The target is the putative DNA-binding protein from Desulfurococcus amylolyticus.

Target sequence: MNGFKGHGCRKGWRGGRPPVPRRVEFFYGNIVFIPSTLYFQHSVFNGIVLFHDELEAFRLAYLEGLNVREASARMNVSEATYWRILDSARRKIAEALAYTKPIIILPREPPRETPPDIEGDEKKS

Starting nanobody (VHH), numbered sequentially along the chain: QVQLQESGGGLVQAGGSLRLSCAVSGISVSSLINYWYRQAPGKQRELVAIIFGGNVILYADSAKGRFTISRDNTKNTVYLQMDNLKPEDTAVYYCNAYRRKRYYWGQGTQVTVSS

This is the structural model for those sequences.
């Protein structure tokens, strides 16, 4: 967990209270998948950005097998919003695989600062 | 202690160039995924470019063909060369790095492009 539940877009706040962020249960961090055929070429690519919420929706549907009602509740979004997130994830993954593009996994809003409690939790590798 | 410090921002006429630098201390830049982000007034922070692994570079569409990200491992510094600047490139530019579940940010450097 990144120290806060989800990270909402600044623009999404309405009605005089902060927007309720999309819930993402996993900390995915930043990951890059590079097709091996591209790894040995020039280093400049057109990659597909898959955001943490998109990957979460994809995981809930296909690894946990949740229906739209269950998954939207888990992510704290409407069913309509969950469907749009999942549809975006599916289209991005299909494009990356079909057209041999890197997939870049990023938070939609990366944290502005390192959370205060994370410094002692560093894994050695 | 890992620290990132941007420099090289300023005021430039449209069509001009600037080179931003991100000096990194406390860790080798070669062990990081390095990012440039920017945030224009009233907009969300957006990705500009990524460099990692020494030979993998990705650009956002708005930066492609005009901006070049690079690293100098001897100086432990990440660069963003910005050419053919347009008023819509006006923003605070942030150096960012990610490693082992930790995010590192610089303080940002202002780039202002006048017409």
């Amino acid at each position: 967990m990144n120290g806060f539940k989800g990270h909402g877009c600044r623009k999404g706040w309405r009605g005089g209270r902060p927007p309720v962020p999309r819930r993402v249960e996993f900390f995915y961090g930043n990951i890059v998948f590079i097709p091996s055929t591209l790894y040995f070429q020039h280093s400049v690519f057109n990659g597909i950005v898959l955001f943490h919420d998109e990957l979460e929706a994809f995981r809930l549907a296909y690894l946990e097998g949740l229906n739209v009602r269950e998954a939207s509740a888990r992510m704290n979004v409407s069913e309509a919003t969950y469907w749009r997130i999942l549809d975006s994830a599916r289209r991005k993954i299909a494009e990356a695989l079909a057209y041999t593009k890197p997939i870049i996994i990023l938070p939609r809003e990366p944290p502005r600062e390192t959370p205060p409690d994370i410094e002692g939790d560093e894994k050695k590798s | 202690q890992v620290q990132l410090q941007e420099s090289g921002g300023g005021l430039v006429q449209a069509g001009g160039s600037l080179r931003l630098s991100c000096a990194v201390s406390g860790i080798s830049v070669s062990s990081l995924i390095n990012y440039w982000y920017r945030q224009a007034p009233g907009k969300q922070r957006e990705l500009v470019a990524i460099i990692f692994g020494g030979n993998v570079i990705l650009y956002a569409d708005s930066a492609k063909g005009r901006f070049t990200i690079s690293r100098d491992n001897t100086k432990n510094t990440v660069y963003l060369q910005m050419d053919n600047l347009k008023p819509e490139d006006t923003a605070v530019y942030y150096c960012n790095a990610y490693r082992r579940k930790r995010y590192y940010w610089g303080q940002g450097t202002q780039v202002t492009v006048s017409s």

Every structure and every statement about binding here comes from a prediction, not a measurement.

Computationally, the binder carrying N55S binds comparably to the starting design, which remains the parent. Asn55, in CDR2, has no stable contact with the target, and the shorter serine only grazes target His42 and Ser43. Neither small polar side chain appears to contribute much.

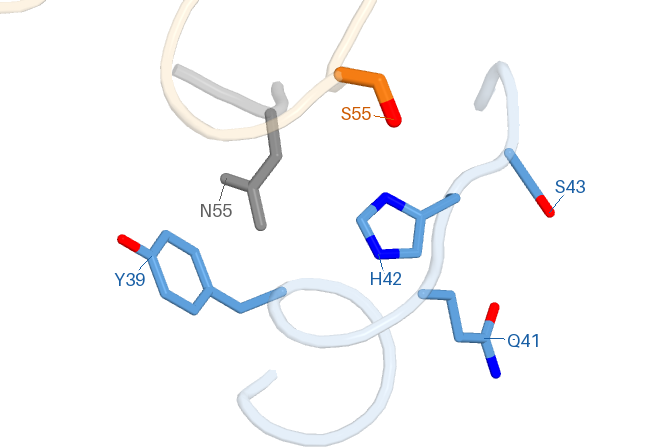
N55S near target Tyr39, Gln41, His42 and Ser43, with the old side chain in gray, the new one in orange and target residues in blue. The close-ups each come from a single predicted structure, whose polar contacts are dashed; only those that persist from model to model count as bonds in the text.

With K101R in CDR3, the predicted interaction is undisturbed, and the parent is kept. Arginine rests against target Phe27, as lysine does, and also reaches target Ile118. Nearby, binder Tyr103 exchanges target Pro107 for Pro115, while binder Arg102 loses target Glu119 and binder Trp105 loses its hydrogen bond to the backbone of target Arg112. These gains and losses may offset one another.

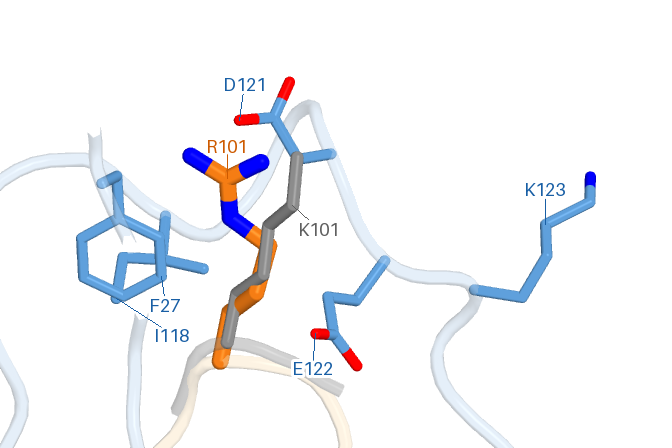
K101R with target Phe27, Ile118, Asp121 and Glu122.

The Y98F mutant is expected to bind about as strongly as the parent and is not carried forward. Either ring at this CDR3 position lies against target Phe27, Gly29 and Asn30, suggesting that the hydroxyl is dispensable. The binder framework gains contacts with target Leu106, Glu109 and Pro110, while hydrogen bonds from binder Tyr35 and Trp105 to target Asn30 and Arg112, respectively, disappear.

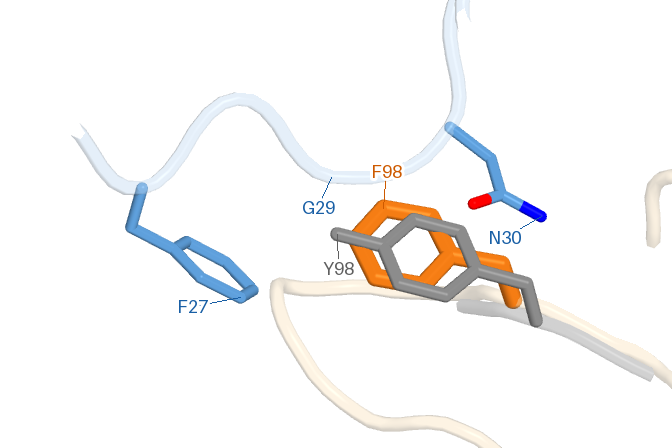
Y98F with target Phe27, Gly29 and Asn30.

In the model, the binder carrying R100Q binds on a par with the parent, which stays unchanged. Arg100, in CDR3, only brushes target Glu122, and glutamine finds no lasting partner. Although arginine and glutamate carry opposite charges, so marginal a pairing seems to be worth little.

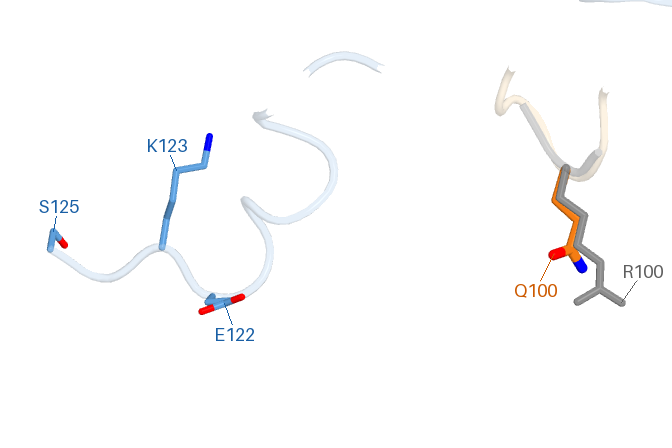
R100Q with target Glu122, Lys123 and Ser125.

Owing to N55H, the predicted interaction is reinforced, and this mutant becomes the parent. Where Asn55 has no stable partner, histidine hydrogen-bonds to the backbone of target Tyr39 and lies against target Tyr39 and Phe45. Neighbouring binder Val56 moves from target Ile34 to Val44 and forms a backbone hydrogen bond with target Phe45. Binder Ile33 gains target Val32, although binder Ile57 and Arg102 lose target Val44 and Glu119, respectively. The imidazole ring probably suits this aromatic patch because it combines hydrogen bonding with a broad, flat surface that asparagine and serine lack.

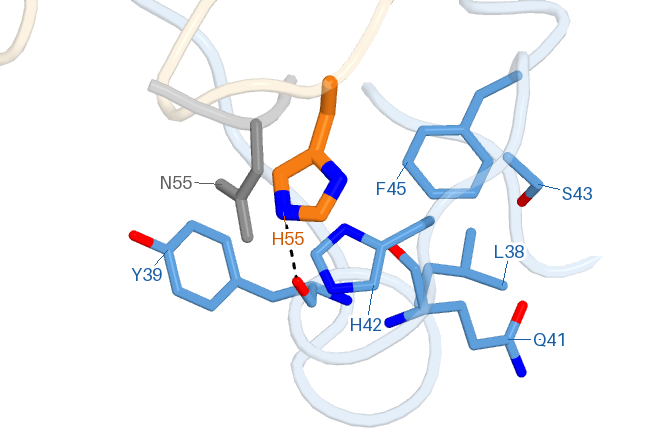
N55H with target Tyr39, His42, Ser43 and Phe45.

The I57F mutant is predicted to bind as strongly as the new parent and is not adopted. Ile57, in CDR2, occupies a hydrophobic patch formed by target Ile34, Phe45, Pro102 and Ile104, and its backbone hydrogen-bonds to that of target Gly47. Phenylalanine preserves most of this arrangement, trading target Ile104 for Val32. Hydrogen bonds to target His42 and Asn46 appear elsewhere, and that to target Thr114 is lost. The patch seems to accept the larger ring without net benefit.

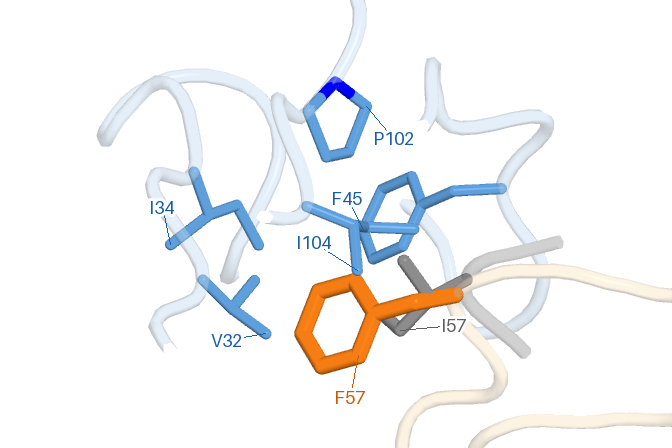
I57F with target Val32, Ile34, Phe45, Pro102 and Ile104.

Computationally, the binder carrying G54R binds less favorably than the parent, so glycine is retained. Neither residue at this CDR2 position makes a persistent target contact, but adjacent binder His55 loses its packing against target Tyr39 and Phe45. New contacts from binder Val56 and Leu58 do not make up the difference. Glycine may permit a loop conformation that presents His55 to the target.

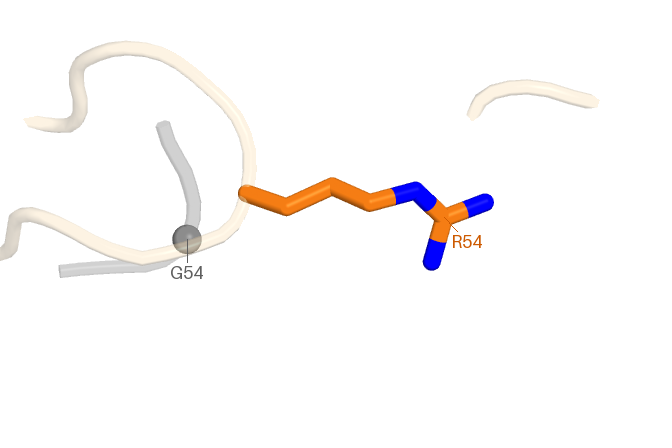
G54R, with no target residue close enough to be drawn.

With F52S, the modelled interaction is undermined, and the substitution is dropped. In the parent, the Phe52 ring in CDR2 rests on target Ile34. Serine contacts target Val32 instead, and the binder shifts its pose. Binder His55 loses target Phe45, while binder Val56 returns to target Ile34, giving up Val44 and the backbone bond to Phe45. A bulky hydrophobic side chain here probably helps hold the loop in register.

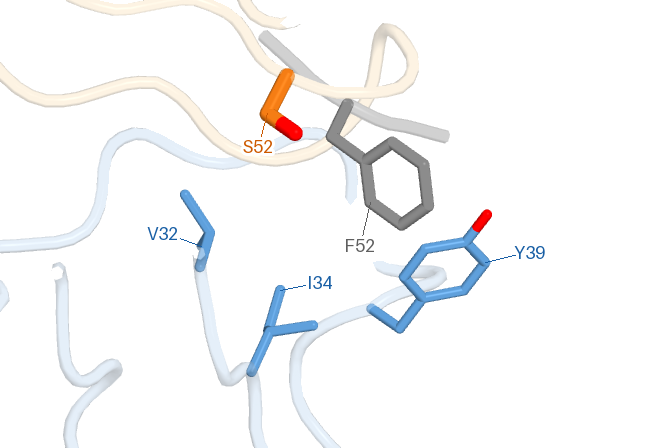
F52S with target Val32, Ile34 and Tyr39.

The G53L mutant is expected to bind less strongly, and the parent stands. Leucine reaches target Tyr39, whereas Gly53 has no regular partner, but the rest of CDR2 rearranges its contacts. Binder Val56 exchanges target Val44 for Ile34 and loses its backbone bond to target Phe45, and binder Ile57 exchanges target Phe45 for Val44. As with G54R, replacing a glycine appears to cost more in loop geometry than the side chain returns.

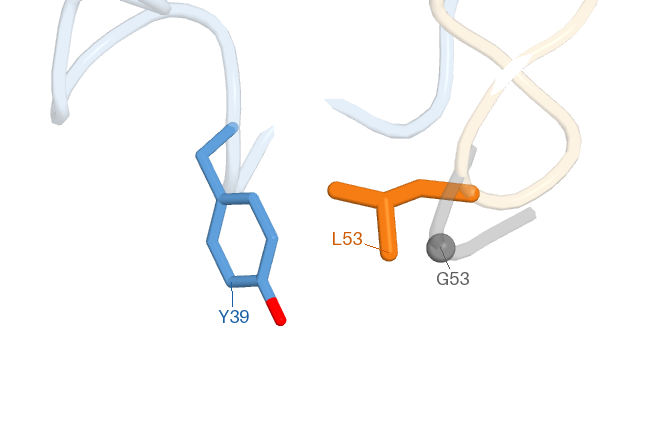
G53L with target Tyr39.

In predicted binding, the Y103F mutant compares unfavorably with the parent and is set aside. Tyr103, in CDR3, contacts target Phe27, Asn30 and Pro111, hydrogen-bonds to Asn30, and bonds through its backbone to target Thr114. Phenylalanine loses the Asn30 hydrogen bond and the Phe27 contact, and binder Tyr35 also loses its packing against Asn30. Unlike the hydroxyl of binder Tyr98, this one seems to matter.

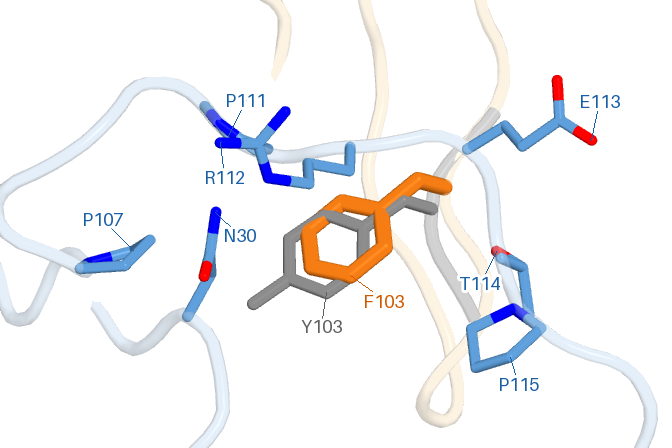
Y103F with target Asn30, Pro107, Pro111 and Thr114.

Y59L leaves the computed interaction essentially undisturbed, and tyrosine stays in the parent. Tyr59, in CDR2, leans on target Val44, which the smaller leucine scarcely reaches. Elsewhere, binder Lys101 gains target Ile118 and binder Leu58 loses target Gly47. Close packing at position 59 appears to be a minor part of the interface.

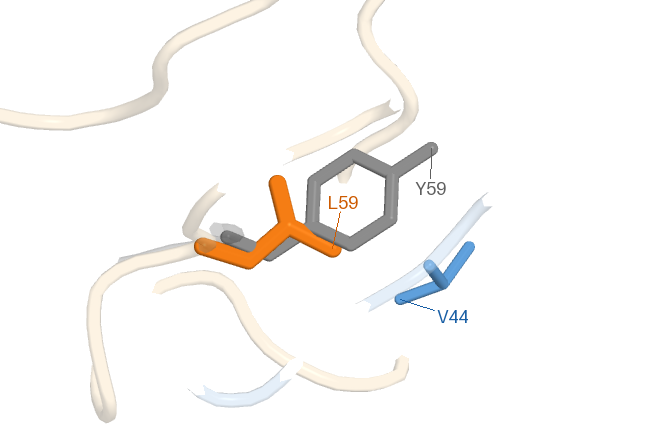
Y59L with target Val44.

The I57L mutant is predicted to bind more strongly and becomes the parent, now carrying N55H and I57L. Leucine keeps the contacts with target Ile34 and Phe45 and the backbone bond to Gly47, but leaves target Pro102 and Ile104 for Val32. Binder Leu58 loses its contact with target Gly47. The contacts alone do not explain the gain, since phenylalanine also reaches Val32 without benefit. Leucine, branched farther from the backbone than isoleucine and smaller than phenylalanine, may simply fit with less strain.

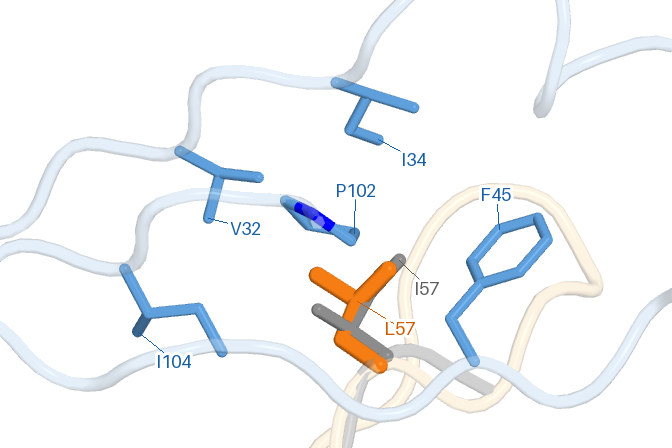
I57L with target Val32, Ile34, Phe45, Pro102 and Ile104.

Computationally, the binder carrying R100S binds comparably to this parent and is not taken further. The glancing contact between binder Arg100 and target Glu122 disappears, serine makes no stable replacement, and the other contacts are unchanged. Together with R100Q, this suggests that neither charge nor length is needed here.

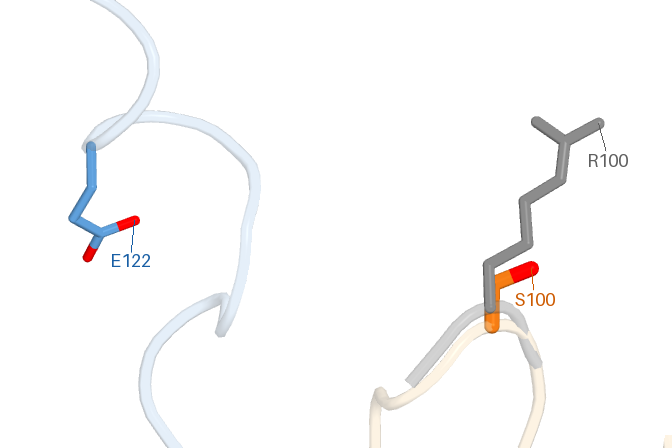
R100S with target Glu122.

As a result of Y103H, the predicted interaction is weakened, so tyrosine is kept. Histidine still hydrogen-bonds to target Asn30 and touches target Pro111, but it loses the packing against target Phe27 and Asn30 and the backbone bond to Thr114. A new bond from binder Tyr98 to the Asn30 backbone does not compensate. Hydrogen bonding to Asn30 thus seems insufficient without the reach of the tyrosine ring.

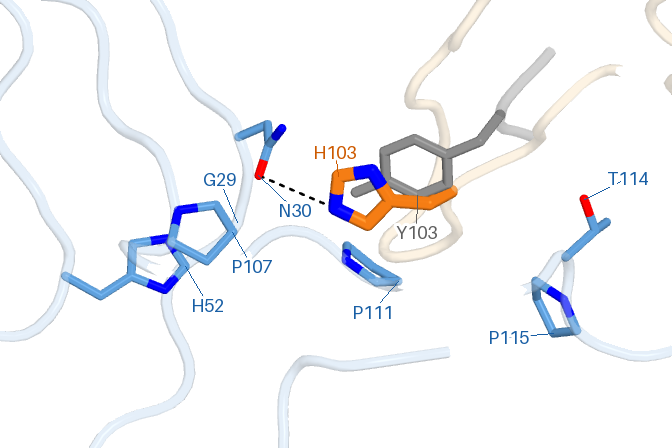
Y103H with target Gly29, Asn30, Pro111 and Thr114.

The K101R mutant, now made in the parent carrying His55 and Leu57, is again expected to bind about as strongly, and lysine remains. Lys101 lies against target Phe27, whereas arginine only skims target Phe27, Thr114, Ile118, Asp121 and Glu122. The nearby acidic residues apparently offer its guanidinium group no firm salt bridge.

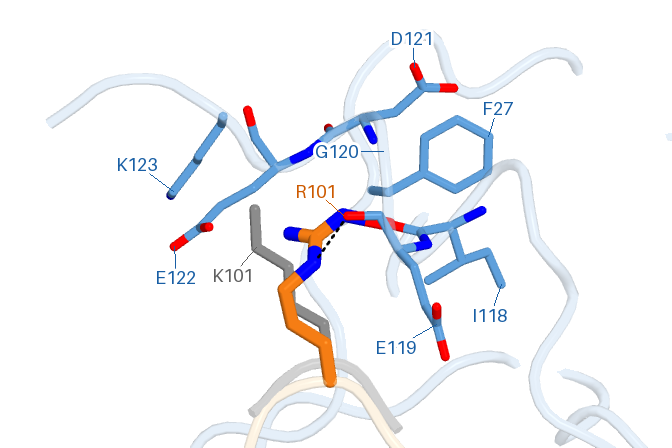
K101R with target Phe27, Ile118, Glu119, Asp121 and Glu122.

In the model, the binder carrying Y103E binds far less favorably than the parent and is discarded. Of the tyrosine's contacts, glutamate keeps only target Pro111, losing Phe27, Asn30 and Thr114. Binder Tyr35 also stops packing against target Asn30. Phenylalanine and histidine each preserve more of the tyrosine's role, which may explain their smaller penalties, and a negative charge beside the nonpolar proline ring could add to the cost.

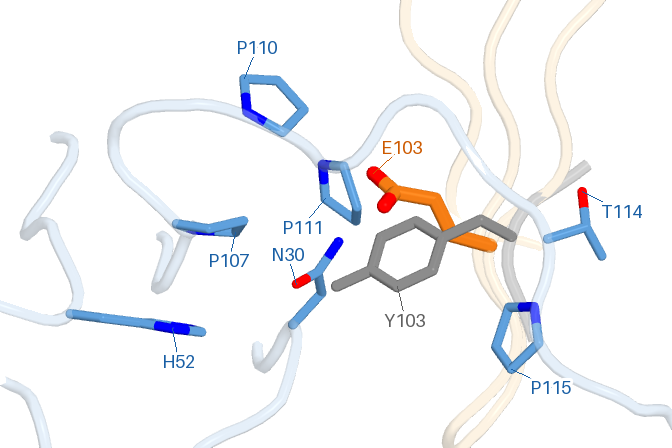
Y103E with target Asn30, Pro110, Pro111 and Thr114.

With Y35L, the computed interaction is undermined, and the parent is retained. Tyr35, in CDR1, hydrogen-bonds to target Asn30 and sits against both Asn30 and Leu106. The leucine side chain cannot form that bond and makes only faint contact with Leu106. Binder Tyr98 and Tyr103 also lose target Gly29 and Phe27, respectively, suggesting that Tyr35 helps organize the aromatic cluster around target Asn30.

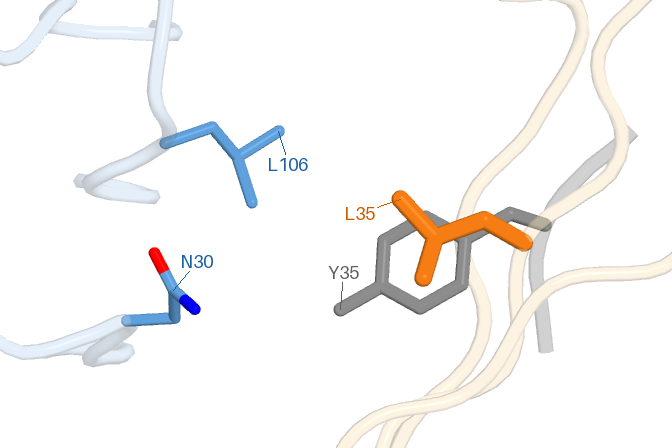
Y35L with target Asn30 and Leu106.

The I33Q mutant is predicted to bind more strongly than the parent and is carried forward. Ile33, in CDR1, makes a hydrophobic contact with target Val32, whereas glutamine lies against target Asn30 and hydrogen-bonds to its backbone. In CDR2, Leu57 gains target Ile104 and Leu58 regains target Gly47, while Phe52 loses target Ile34. The flexible amide probably helps by satisfying a backbone polar group, which the isoleucine side chain cannot do.

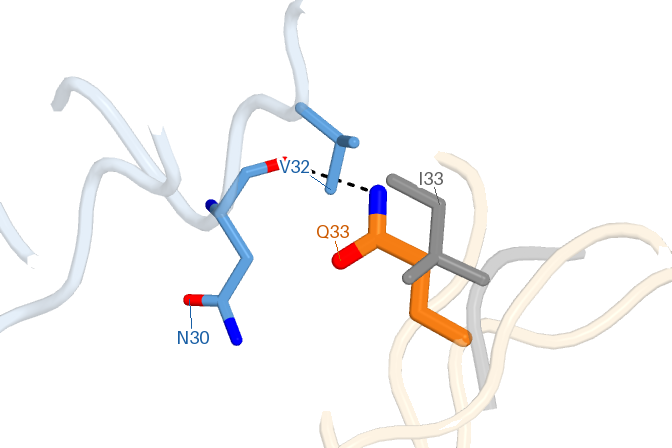
I33Q with target Asn30 and Val32.

The best design overall combines I33Q, N55H and I57L. It is predicted to bind far better than the starting nanobody, and its interface is modelled with confidence.

Final sequence: QVQLQESGGGLVQAGGSLRLSCAVSGISVSSLQNYWYRQAPGKQRELVAIIFGGHVLLYADSAKGRFTISRDNTKNTVYLQMDNLKPEDTAVYYCNAYRRKRYYWGQGTQVTVSS

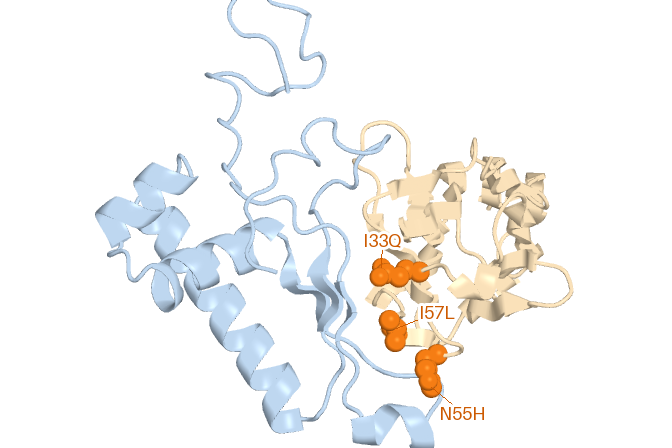
The final complex, with the target in pale blue, the binder in pale orange and the side chains introduced by I33Q, N55H and I57L as orange spheres.

The predictions favor a binder that engages two regions of this target. Around target Asn30, they favor side chains that both pack and hydrogen-bond: glutamine at binder position 33 and tyrosine at 35 and 103. Binder position 98 accepts either tyrosine or phenylalanine. Framework Tyr37 and Trp105 extend this surface onto target Pro110 to Arg112, although neither is tested by substitution.

The other region, formed by target Val32, Ile34, Tyr39, Phe45 and Ile104, is largely hydrophobic and is met by CDR2. Here the predictions favor phenylalanine at binder position 52, histidine at 55 and leucine at 57, with the backbone of binder Val56 and Leu57 hydrogen-bonded to that of target Ser43, Phe45 and Gly47.

The predictions disfavor bulky replacements for binder Gly53 and Gly54, shrinking Phe52 to serine, and giving up tyrosine at 35 or 103, above all for glutamate at 103. The substitutions tried at binder positions 59, 100 and 101 make little difference. Computed binding gains most from well-fitted packing and from hydrogen bonds to the target backbone, provided that the CDR2 loop stays in register.